Client: This site on a DUF3850 domain-containing protein from Bacillota mixes acidic side chains with aromatic and aliphatic ones, so an antibody has to accommodate charge while covering greasy surface.

The target is: MISVKGDDFKMAEHTRHKLKIKEDFANAIITGDKNFEIRKNDRGFQRGDLIEFVVVDDKGVAHHHEIDEYIYKINYVMNGYGLKNGYVVFGIEDVFK

The starting Fv is: VH: QVQLVQSGAEVKKPGSSVKVSCKASGGTISNSPVSWVRQAPGQGLEWMGWIYPIKGKTNYAQKFQGRVIITADESSNTAYMELNSLKSEDTAVYYCAKKNFYDYSSSNYVRIYAFQIWGQGTMVTVSS VL: DIVLTQTPLSLPVSLGDQASISCRSSQSVVDYNGFNRVHWYLQKPGQSPKLLIYKAEYRDSGVPDRFSGSGSGTDFTLKISRVEAEDLGVYFCSQKVVPSPVTFGAGTKLELK

Predicted complex (target, then binder):
């Protein structure tokens, strides 16, 4: 099968969300150990939406991180199952994998 | 496979600026960071910074902060590196380079983290 | 910045020799998932660098199996089991451990005696 490359991807057709994240979670996403997020669904997260992470410290100050080199796509969204009202779990994958 | 082709050699006077281009073919410039690395004659390699064109995000090495501007034009599939206030020690070959995210020859697409794709280099000579 | 120290700076060889090049980092280059973020490049005269080994031990596609990399933490080695004429040039190690900037070793020139 043809691998996904940037020339087959149309970024302007998807909602792009910039999300703050703590370093430990960003590290886990880079390894692939963590491929999901739990978030208040205040932005209408949908399958196919794009995620850019910004690593922040405990004071909310942005720091450089390897995750700056990546963009992720939401591949699955669910709610219920013990989540607080208004929260979702969504899966993510590297857009250019 | 992505190939990177850079603009031709330049001769510059001290105090001037240079802008080197890096055009991608066989793939997009935009889908991963484009780094710039230079090599003074007979010397080692020095990383200058990168741009991730889709995000519009840049990251500059501290040594070049304030003197380097890295840009990209997605429509022409080209990245640019501009170095201002040139000095004789800026005489070097300037390379653009990209990493692949994954080793696609592996069954599990092992992450590389290294510069796999390099432009041919652009000699910039700064002399009075 | 993480300093990479290569030894030797010059390595004269005869074709068919085994060659060994060392790269030592000023601090650990192991990432949070245990990978060594050290890479090896070959630069032939008049050419751009070419990736040989990534993450200390993995050969890039198309790199002959006479090239091997090893090491962990701060000490890394590139070995060539039987040097061929096409292997001559300058070998650089490099690291890319976030948040540190990318750095390179000074190079090791592999040349004929």
């Amino acid at each position: 099968m043809i691998s996904v490359k940037g020339d087959d991807f149309k970024m302007a057709e998807h909602t792009r969300h910039k999300l703050k994240i703590k370093e430990d979670f960003a590290n886990a996403i880079i390894t692939g150990d963590k491929n999901f997020e739990i978030r208040k669904n205040d932005r209408g997260f949908q399958r196919g939406d794009l995620i850019e992470f910004v690593v922040v410290d405990d004071k909310g100050v942005a720091h450089h991180h390897e995750i700056d080199e990546y963009i992720y796509k939401i591949n699955y969204v669910m709610n219920g199952y013990g989540l607080k009202n208004g929260y979702v779990v969504f899966g993510i994958e590297d857009v250019f994998k | 496979q992505v190939q990177l082709v850079q603009s031709g050699a330049e001769v510059k006077k001290p105090g001037s600026s240079v802008k080197v281009s890096c055009k991608a073919s066989g793939g997009t410039i935009s889908n991963s960071p484009v780094s710039w690395v230079r090599q003074a004659p007979g010397q080692g390699l020095e990383w200058m910074g990168w741009i991730y064109p889709i995000k519009g995000k840049t990251n500059y090495a501290q040594k070049f902060q304030g003197r380097v501007i890295i840009t990209a034009d997605e429509s022409s599939n080209t990245a640019y590196m501009e170095l201002n206030s040139l000095k004789s020690e800026d005489t070097a070959v300037y390379y653009c380079a990209k990493k692949n995210f994954y080793d696609y020859s592996s069954s599990n697409y092992v992450r590389i983290y290294a510069f796999q794709i390099w432009g041919q280099g652009t000699m910039v000579t700064v002399s009075s | 910045d993480i300093v990479l120290t290569q030894t030797p700076l010059s390595l004269p060889v005869s074709l068919g020799d085994q060659a060994s090049i060392s790269c030592r980092s000023s601090q650990s280059v192991v990432d949070y998932n245990g990978f060594n973020r050290v890479h090896w490049y070959l630069q032939k005269p008049g050419q751009s660098p070419k990736l040989l080994i990534y993450k200390a031990e993995y050969r890039d596609s198309g790199v002959p199996d006479r090239f091997s990399g090893s090491g962990s933490g701060t000490d890394f080695t590139l070995k060539i089991s039987r040097v061929e004429a096409e292997d001559l040039g300058v070998y650089f190690c490099s690291q890319k451990v976030v948040p540190s900037p990318v750095t390179f070793g000074a190079g090791t020139k592999l040349e004929l005696k």

Consultant: I number each chain sequentially and mark antibody residues as heavy or light; all others belong to the target. Every structure and outcome here is computed, and none is measured.

Client: Does heavy N59K undermine what the parent sequence, our best so far, does well?

Consultant: Yes, severely, the prediction says. Heavy N59 in CDR-H2 only grazes H64, yet with lysine the complex cannot be placed reliably. So faint a contact doesn't explain the drop.

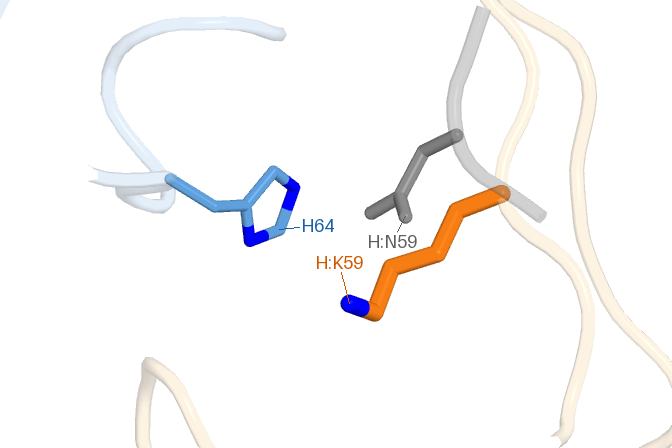
Heavy N59K near H64, with the old side chain gray, the new one orange and target residues blue. Dashes in these pictures mark polar contacts in a single prediction; the text counts only contacts that most of the models share.

Client: Compare heavy F101G with the parent sequence: which binds more tightly?

Consultant: The parent is predicted to. Heavy F101 in CDR-H3 lies against Y70 and F96. The candidate's pose is uncertain, but glycine presumably forfeits that aromatic packing and loosens the loop.

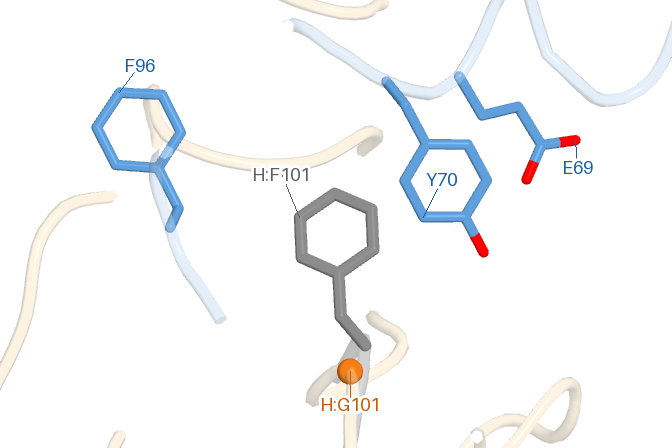
Heavy F101G with E69, Y70 and F96.

Client: Would light R37D hurt how the antibody sticks?

Consultant: Yes, it's predicted to hurt badly. Light R37 in CDR-L1 forms a salt bridge with E66. No dependable pose emerges for aspartate, which would probably set one negative charge against another.

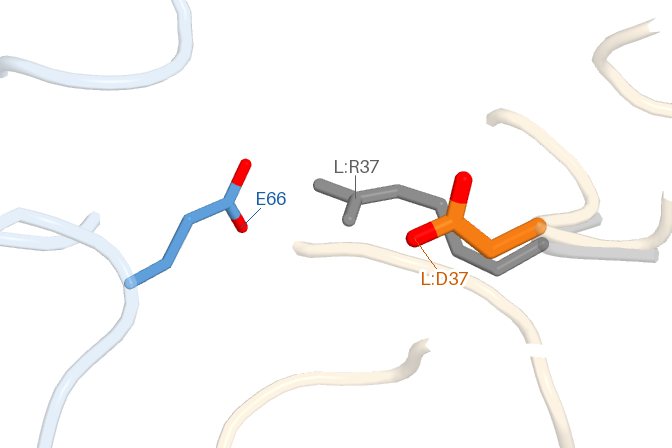
Light R37D near E66, with the candidate laid onto the parent's pose.

Client: Is heavy Y104L harmful or helpful?

Consultant: Harmful, according to the model. Heavy Y104 in CDR-H3 hydrogen-bonds to the backbone of F96. Leucine's side chain cannot do that, a plausible cause, though its placement is unresolved.

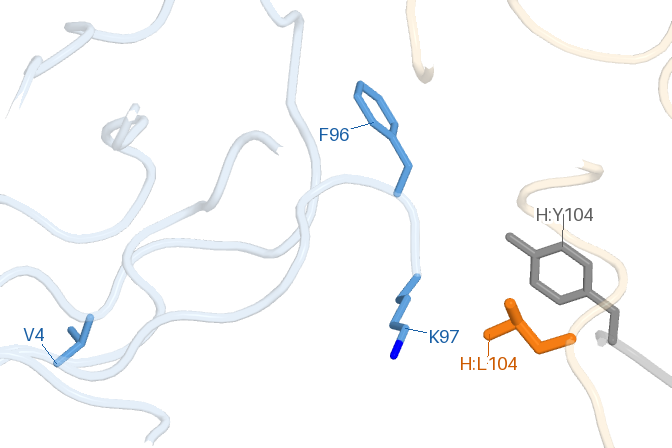
Heavy Y104L with V4, F96 and K97.

Client: Evaluate light Y32Q against the parent sequence.

Consultant: It probably underperforms. Light Y32 in CDR-L1 rests on N27 in a target helix. The candidate has no trustworthy pose, but flexible, polar glutamine may cover that surface less well.

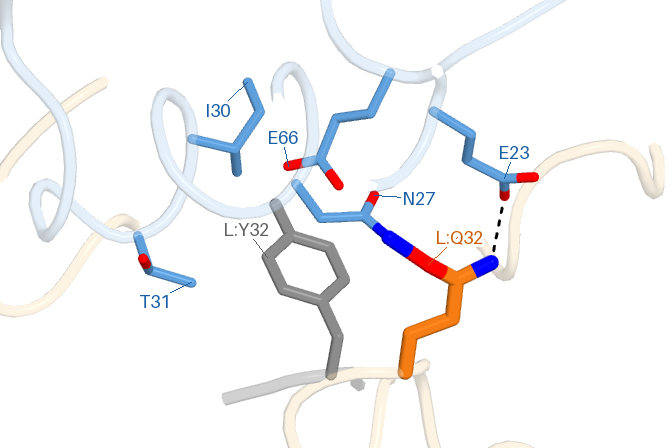
Light Y32Q with N27, I30, T31 and E66.

Client: Tell me if heavy Y52F compromises binding.

Consultant: It doesn't; predicted binding strengthens, and this becomes the parent sequence. In CDR-H2, tyrosine meets E69, Y70 and I71, while phenylalanine keeps E69 and Y70. The hydroxyl has no evident hydrogen-bond partner on the target, so removing it may spare the cost of burying a polar group.

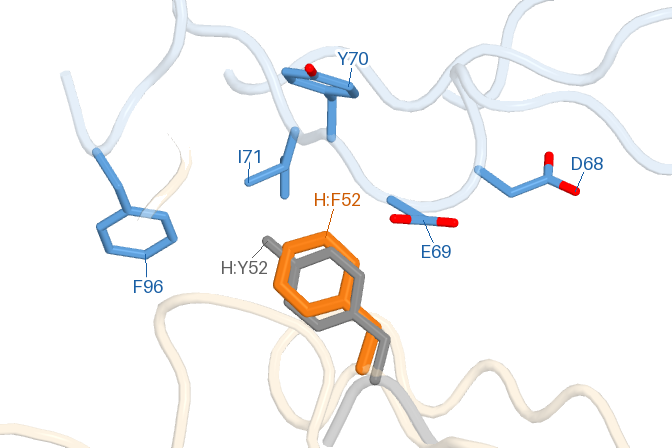
Heavy Y52F with E69, Y70, I71 and F96.

Client: Does heavy N59G undermine this new parent?

Consultant: Yes, in the model it does. Heavy N59 now sits against H64, and glycine makes no lasting contact, although heavy F52 gains F96. Since lysine also fares poorly, asparagine's moderate size may suit this spot.

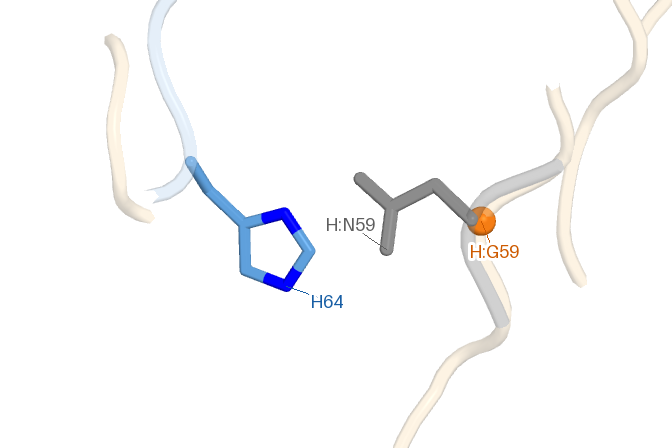
Heavy N59G near H64.

Client: Which binds more tightly, light Y32L or the parent sequence?

Consultant: The candidate is predicted to, so it becomes the parent. Tyrosine here touches N27, I30 and T31 and hydrogen-bonds to E66; leucine retains just N27 and T31. Elsewhere, heavy F52 gains F96 and heavy F101 loses Y70. Those contacts don't explain the gain, but given glutamine's result, I infer that nonpolar character matters more than the ring.

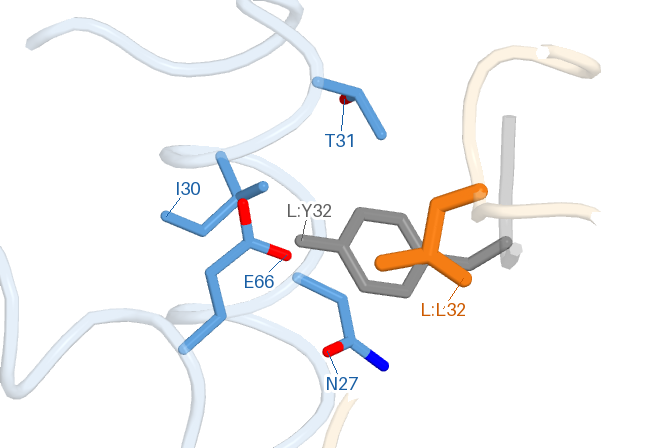
Light Y32L with N27, I30, T31 and E66.

Client: Would heavy N31F hurt the antibody's hold?

Consultant: No, it should help, by the prediction, and we carry it forward. Asparagine in CDR-H1 touches only F96, whereas phenylalanine spans I71, V95 and F96, a hydrophobic patch that likely welcomes a ring. Heavy S32 gains F96, heavy F101 regains Y70, and light N33 adds a hydrogen bond to the T31 backbone. Meanwhile, heavy F52 and I54 leave F96, and heavy K55 leaves I71.

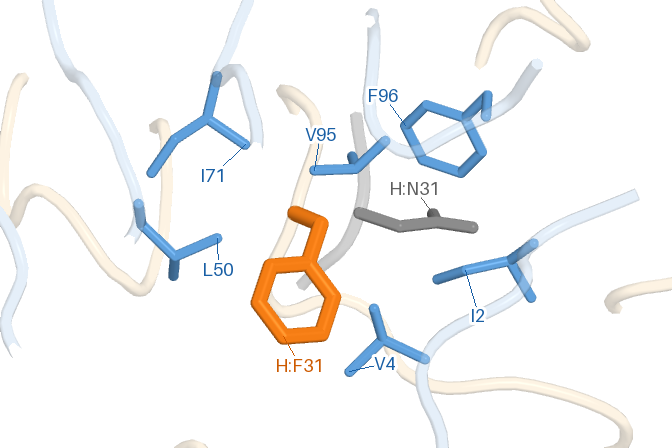
Heavy N31F with I71, V95 and F96, the old binder laid onto the new pose.

Client: Is heavy W50K harmful or helpful?

Consultant: Very harmful, the model suggests. Heavy W50 in CDR-H2 lies across D68 and E69. Lysine forms a salt bridge with E69 but gives up D68, while heavy P33 loses E69 and heavy K57 loses D68. An added charge pair apparently cannot replace the broad indole surface.

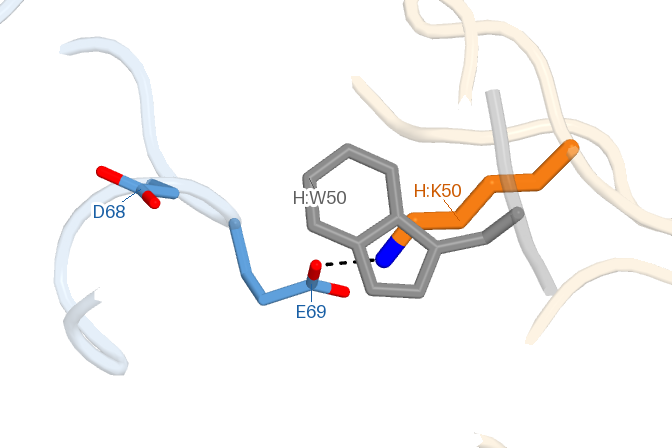
Heavy W50K with D68 and E69.

Client: How does heavy I54K compare with the parent sequence?

Consultant: It probably matches it, so the parent stays. Heavy I54 in CDR-H2 hydrogen-bonds to R16 through its backbone, while lysine leans against R16 instead. The isoleucine side chain seems to contribute little in this parent.

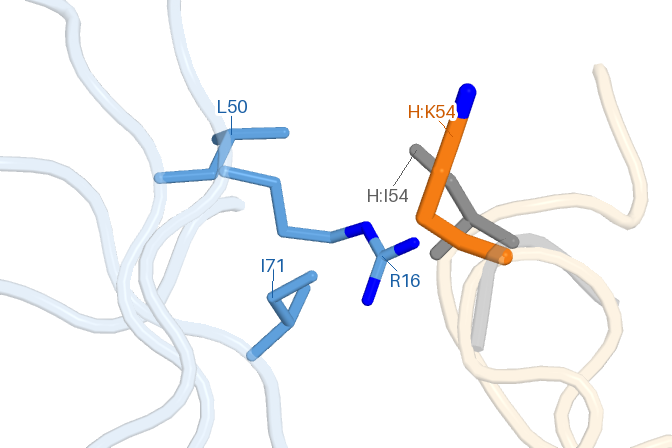
Heavy I54K with R16, L50 and I71.

Client: Tell me if heavy F52L compromises binding.

Consultant: Yes, predicted binding suffers. Phenylalanine in the current parent reaches E69, Y70 and I71. Leucine keeps E69 and Y70, leaving I71 to heavy I54. Being hydrophobic seems insufficient; a flat ring may fill this space better.

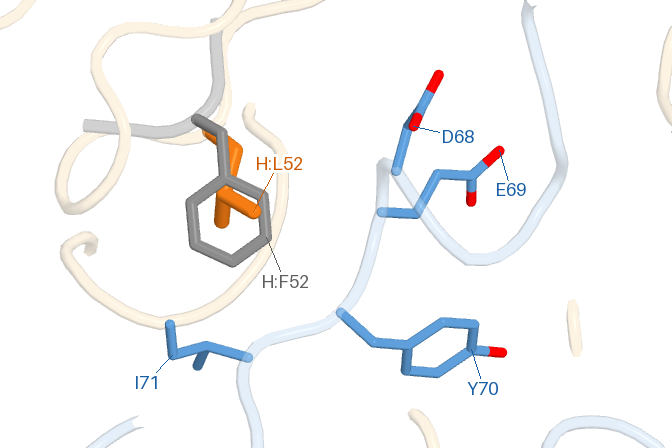
Heavy F52L with E69, Y70 and I71.

Client: Does heavy R111L undermine the parent sequence?

Consultant: No, it keeps pace in the prediction, without displacing the parent. Heavy R111 in CDR-H3 lies against Y70, hydrogen-bonds to it and forms a salt bridge with D94. Leucine holds none of these, though heavy Y102 settles against D94. Perhaps the arginine's bonds barely repay the water they displace.

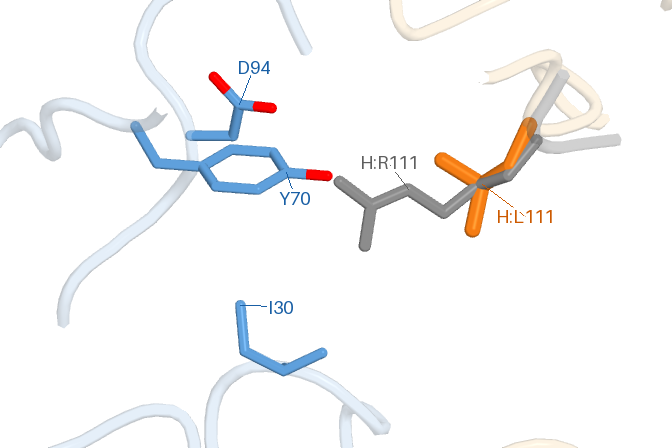
Heavy R111L with I30, Y70 and D94.

Client: Compare heavy W50R with the parent sequence: which binds more tightly?

Consultant: The parent, as modelled. Like lysine, arginine trades tryptophan's coverage of D68 and E69 for a salt bridge to E69, and heavy P33 and K57 again lose their contacts. The penalty is smaller, possibly because flat guanidinium partly imitates a ring.

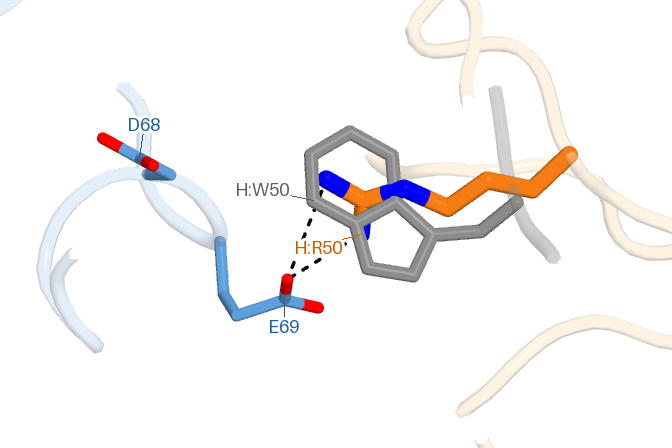
Heavy W50R with D68 and E69.

Client: Would heavy F31P hurt how the antibody sticks?

Consultant: Yes, it's predicted to hurt greatly. Proline retains F96 but not I71 or V95. The pose shifts, separating heavy S32 from F96, heavy P33 from E69 and heavy W50 from D68. Proline probably both underfills the patch and constrains the loop.

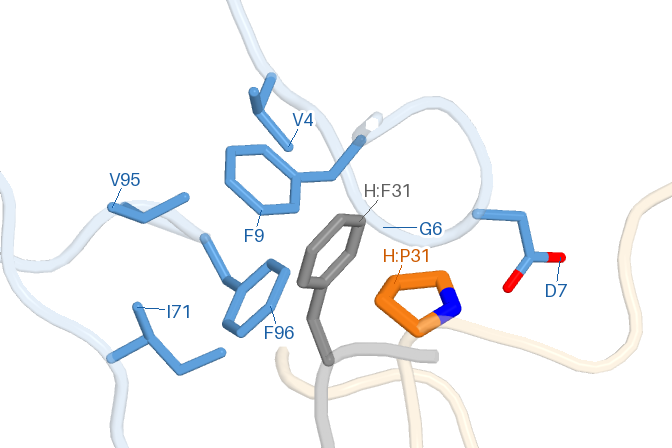
Heavy F31P with I71, V95 and F96.

Client: Is light N33D harmful or helpful?

Consultant: Harmful, going by the prediction. Light N33 in CDR-L1 rests on T31 and hydrogen-bonds to its backbone. Aspartate scarcely reaches T31, and light L32 loses it too. The likely reason is that a carboxylate, unlike an amide, cannot donate to a backbone carbonyl.

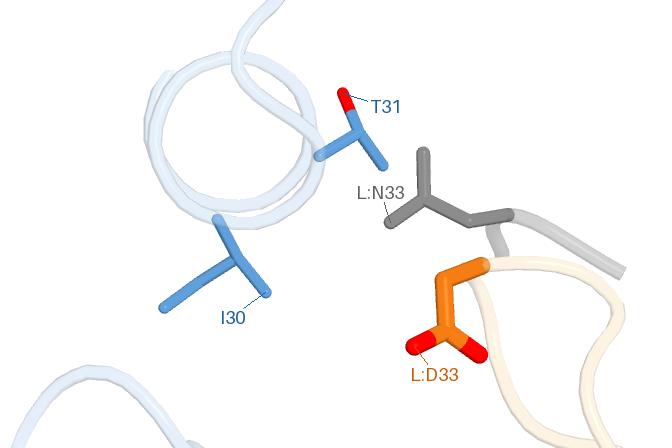
Light N33D with I30 and T31.

Client: Evaluate light R37Y against the parent sequence.

Consultant: It probably underperforms. Tyrosine touches and hydrogen-bonds to E66, but the salt bridge goes, as does light N33's bond to T31. Heavy Y113 gains a hydrogen bond to E69, evidently without compensating. With neutral tyrosine poorer and aspartate far poorer, this position seems to want positive charge.

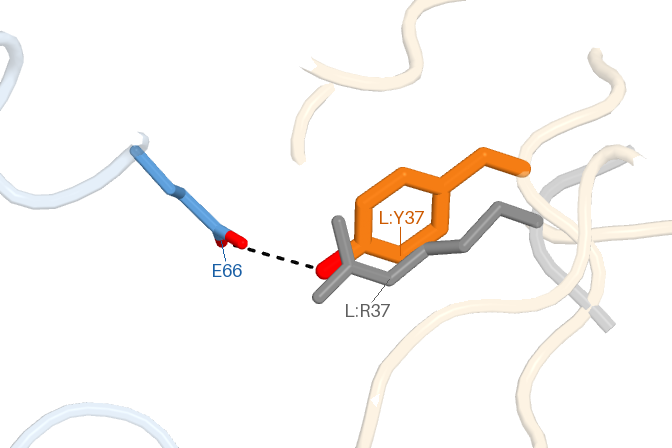
Light R37Y with E66.

Client: Tell me if heavy F52I compromises binding.

Consultant: Yes, predicted binding falls sharply. Isoleucine keeps E69 but loses Y70 and I71, and heavy W50 comes away from D68 and E69. Branching close to the backbone may disturb that neighbor, which would explain why it fares worse than leucine.

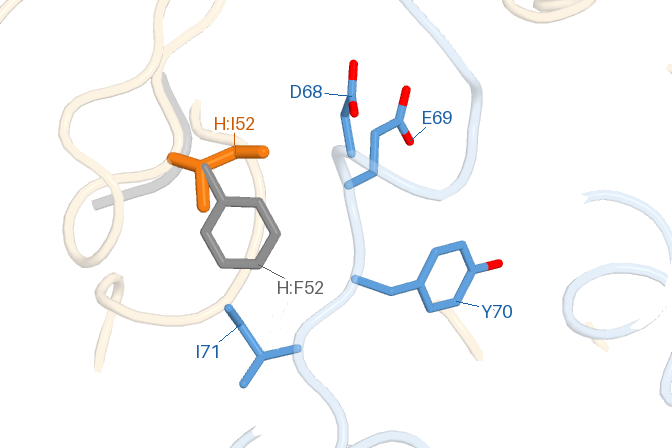
Heavy F52I with E69, Y70 and I71.

Client: Which design is best overall, and what does this target want?

Consultant: The best combines heavy Y52F, light Y32L and heavy N31F. It is predicted to bind far better than the start, with a confidently modelled interface.

Its sequence is: VH: QVQLVQSGAEVKKPGSSVKVSCKASGGTISFSPVSWVRQAPGQGLEWMGWIFPIKGKTNYAQKFQGRVIITADESSNTAYMELNSLKSEDTAVYYCAKKNFYDYSSSNYVRIYAFQIWGQGTMVTVSS VL: DIVLTQTPLSLPVSLGDQASISCRSSQSVVDLNGFNRVHWYLQKPGQSPKLLIYKAEYRDSGVPDRFSGSGSGTDFTLKISRVEAEDLGVYFCSQKVVPSPVTFGAGTKLELK

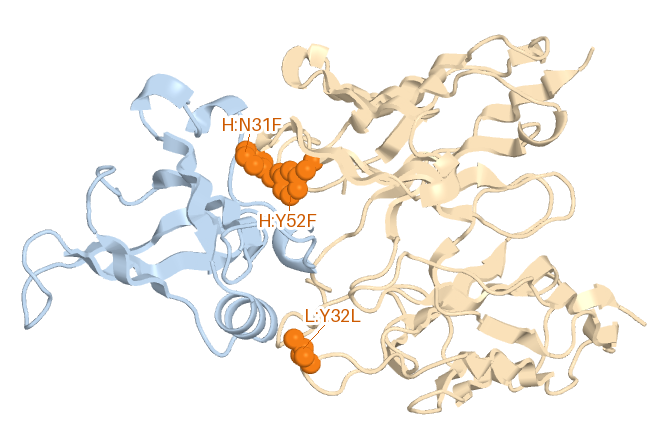
The final complex, with the target pale blue, the binder pale orange and side chains that differ from the start as orange spheres.

Consultant: The predictions favor aromatic cover at the center: phenylalanine at heavy 31 over I71, V95 and F96, phenylalanine at heavy 52 along E69 to I71, and tryptophan at heavy 50 across D68 and E69. They also favor keeping heavy F101 against Y70 and F96, and heavy Y104 bonded to the F96 backbone.

On the light chain, they favor nonpolar leucine at 32, an amide at 33 for T31, and arginine at 37 for E66. Heavy K99 and light K96 pair with E69, though no swap tests them. Heavy 54 and 111 each tolerate the substitution tried, while heavy 59 prefers asparagine to lysine or glycine.

They argue against acids at light 33 or 37, proline at heavy 31, aliphatic replacements at heavy 52, and giving up heavy W50 for a salt bridge, however inviting the acidic surface looks.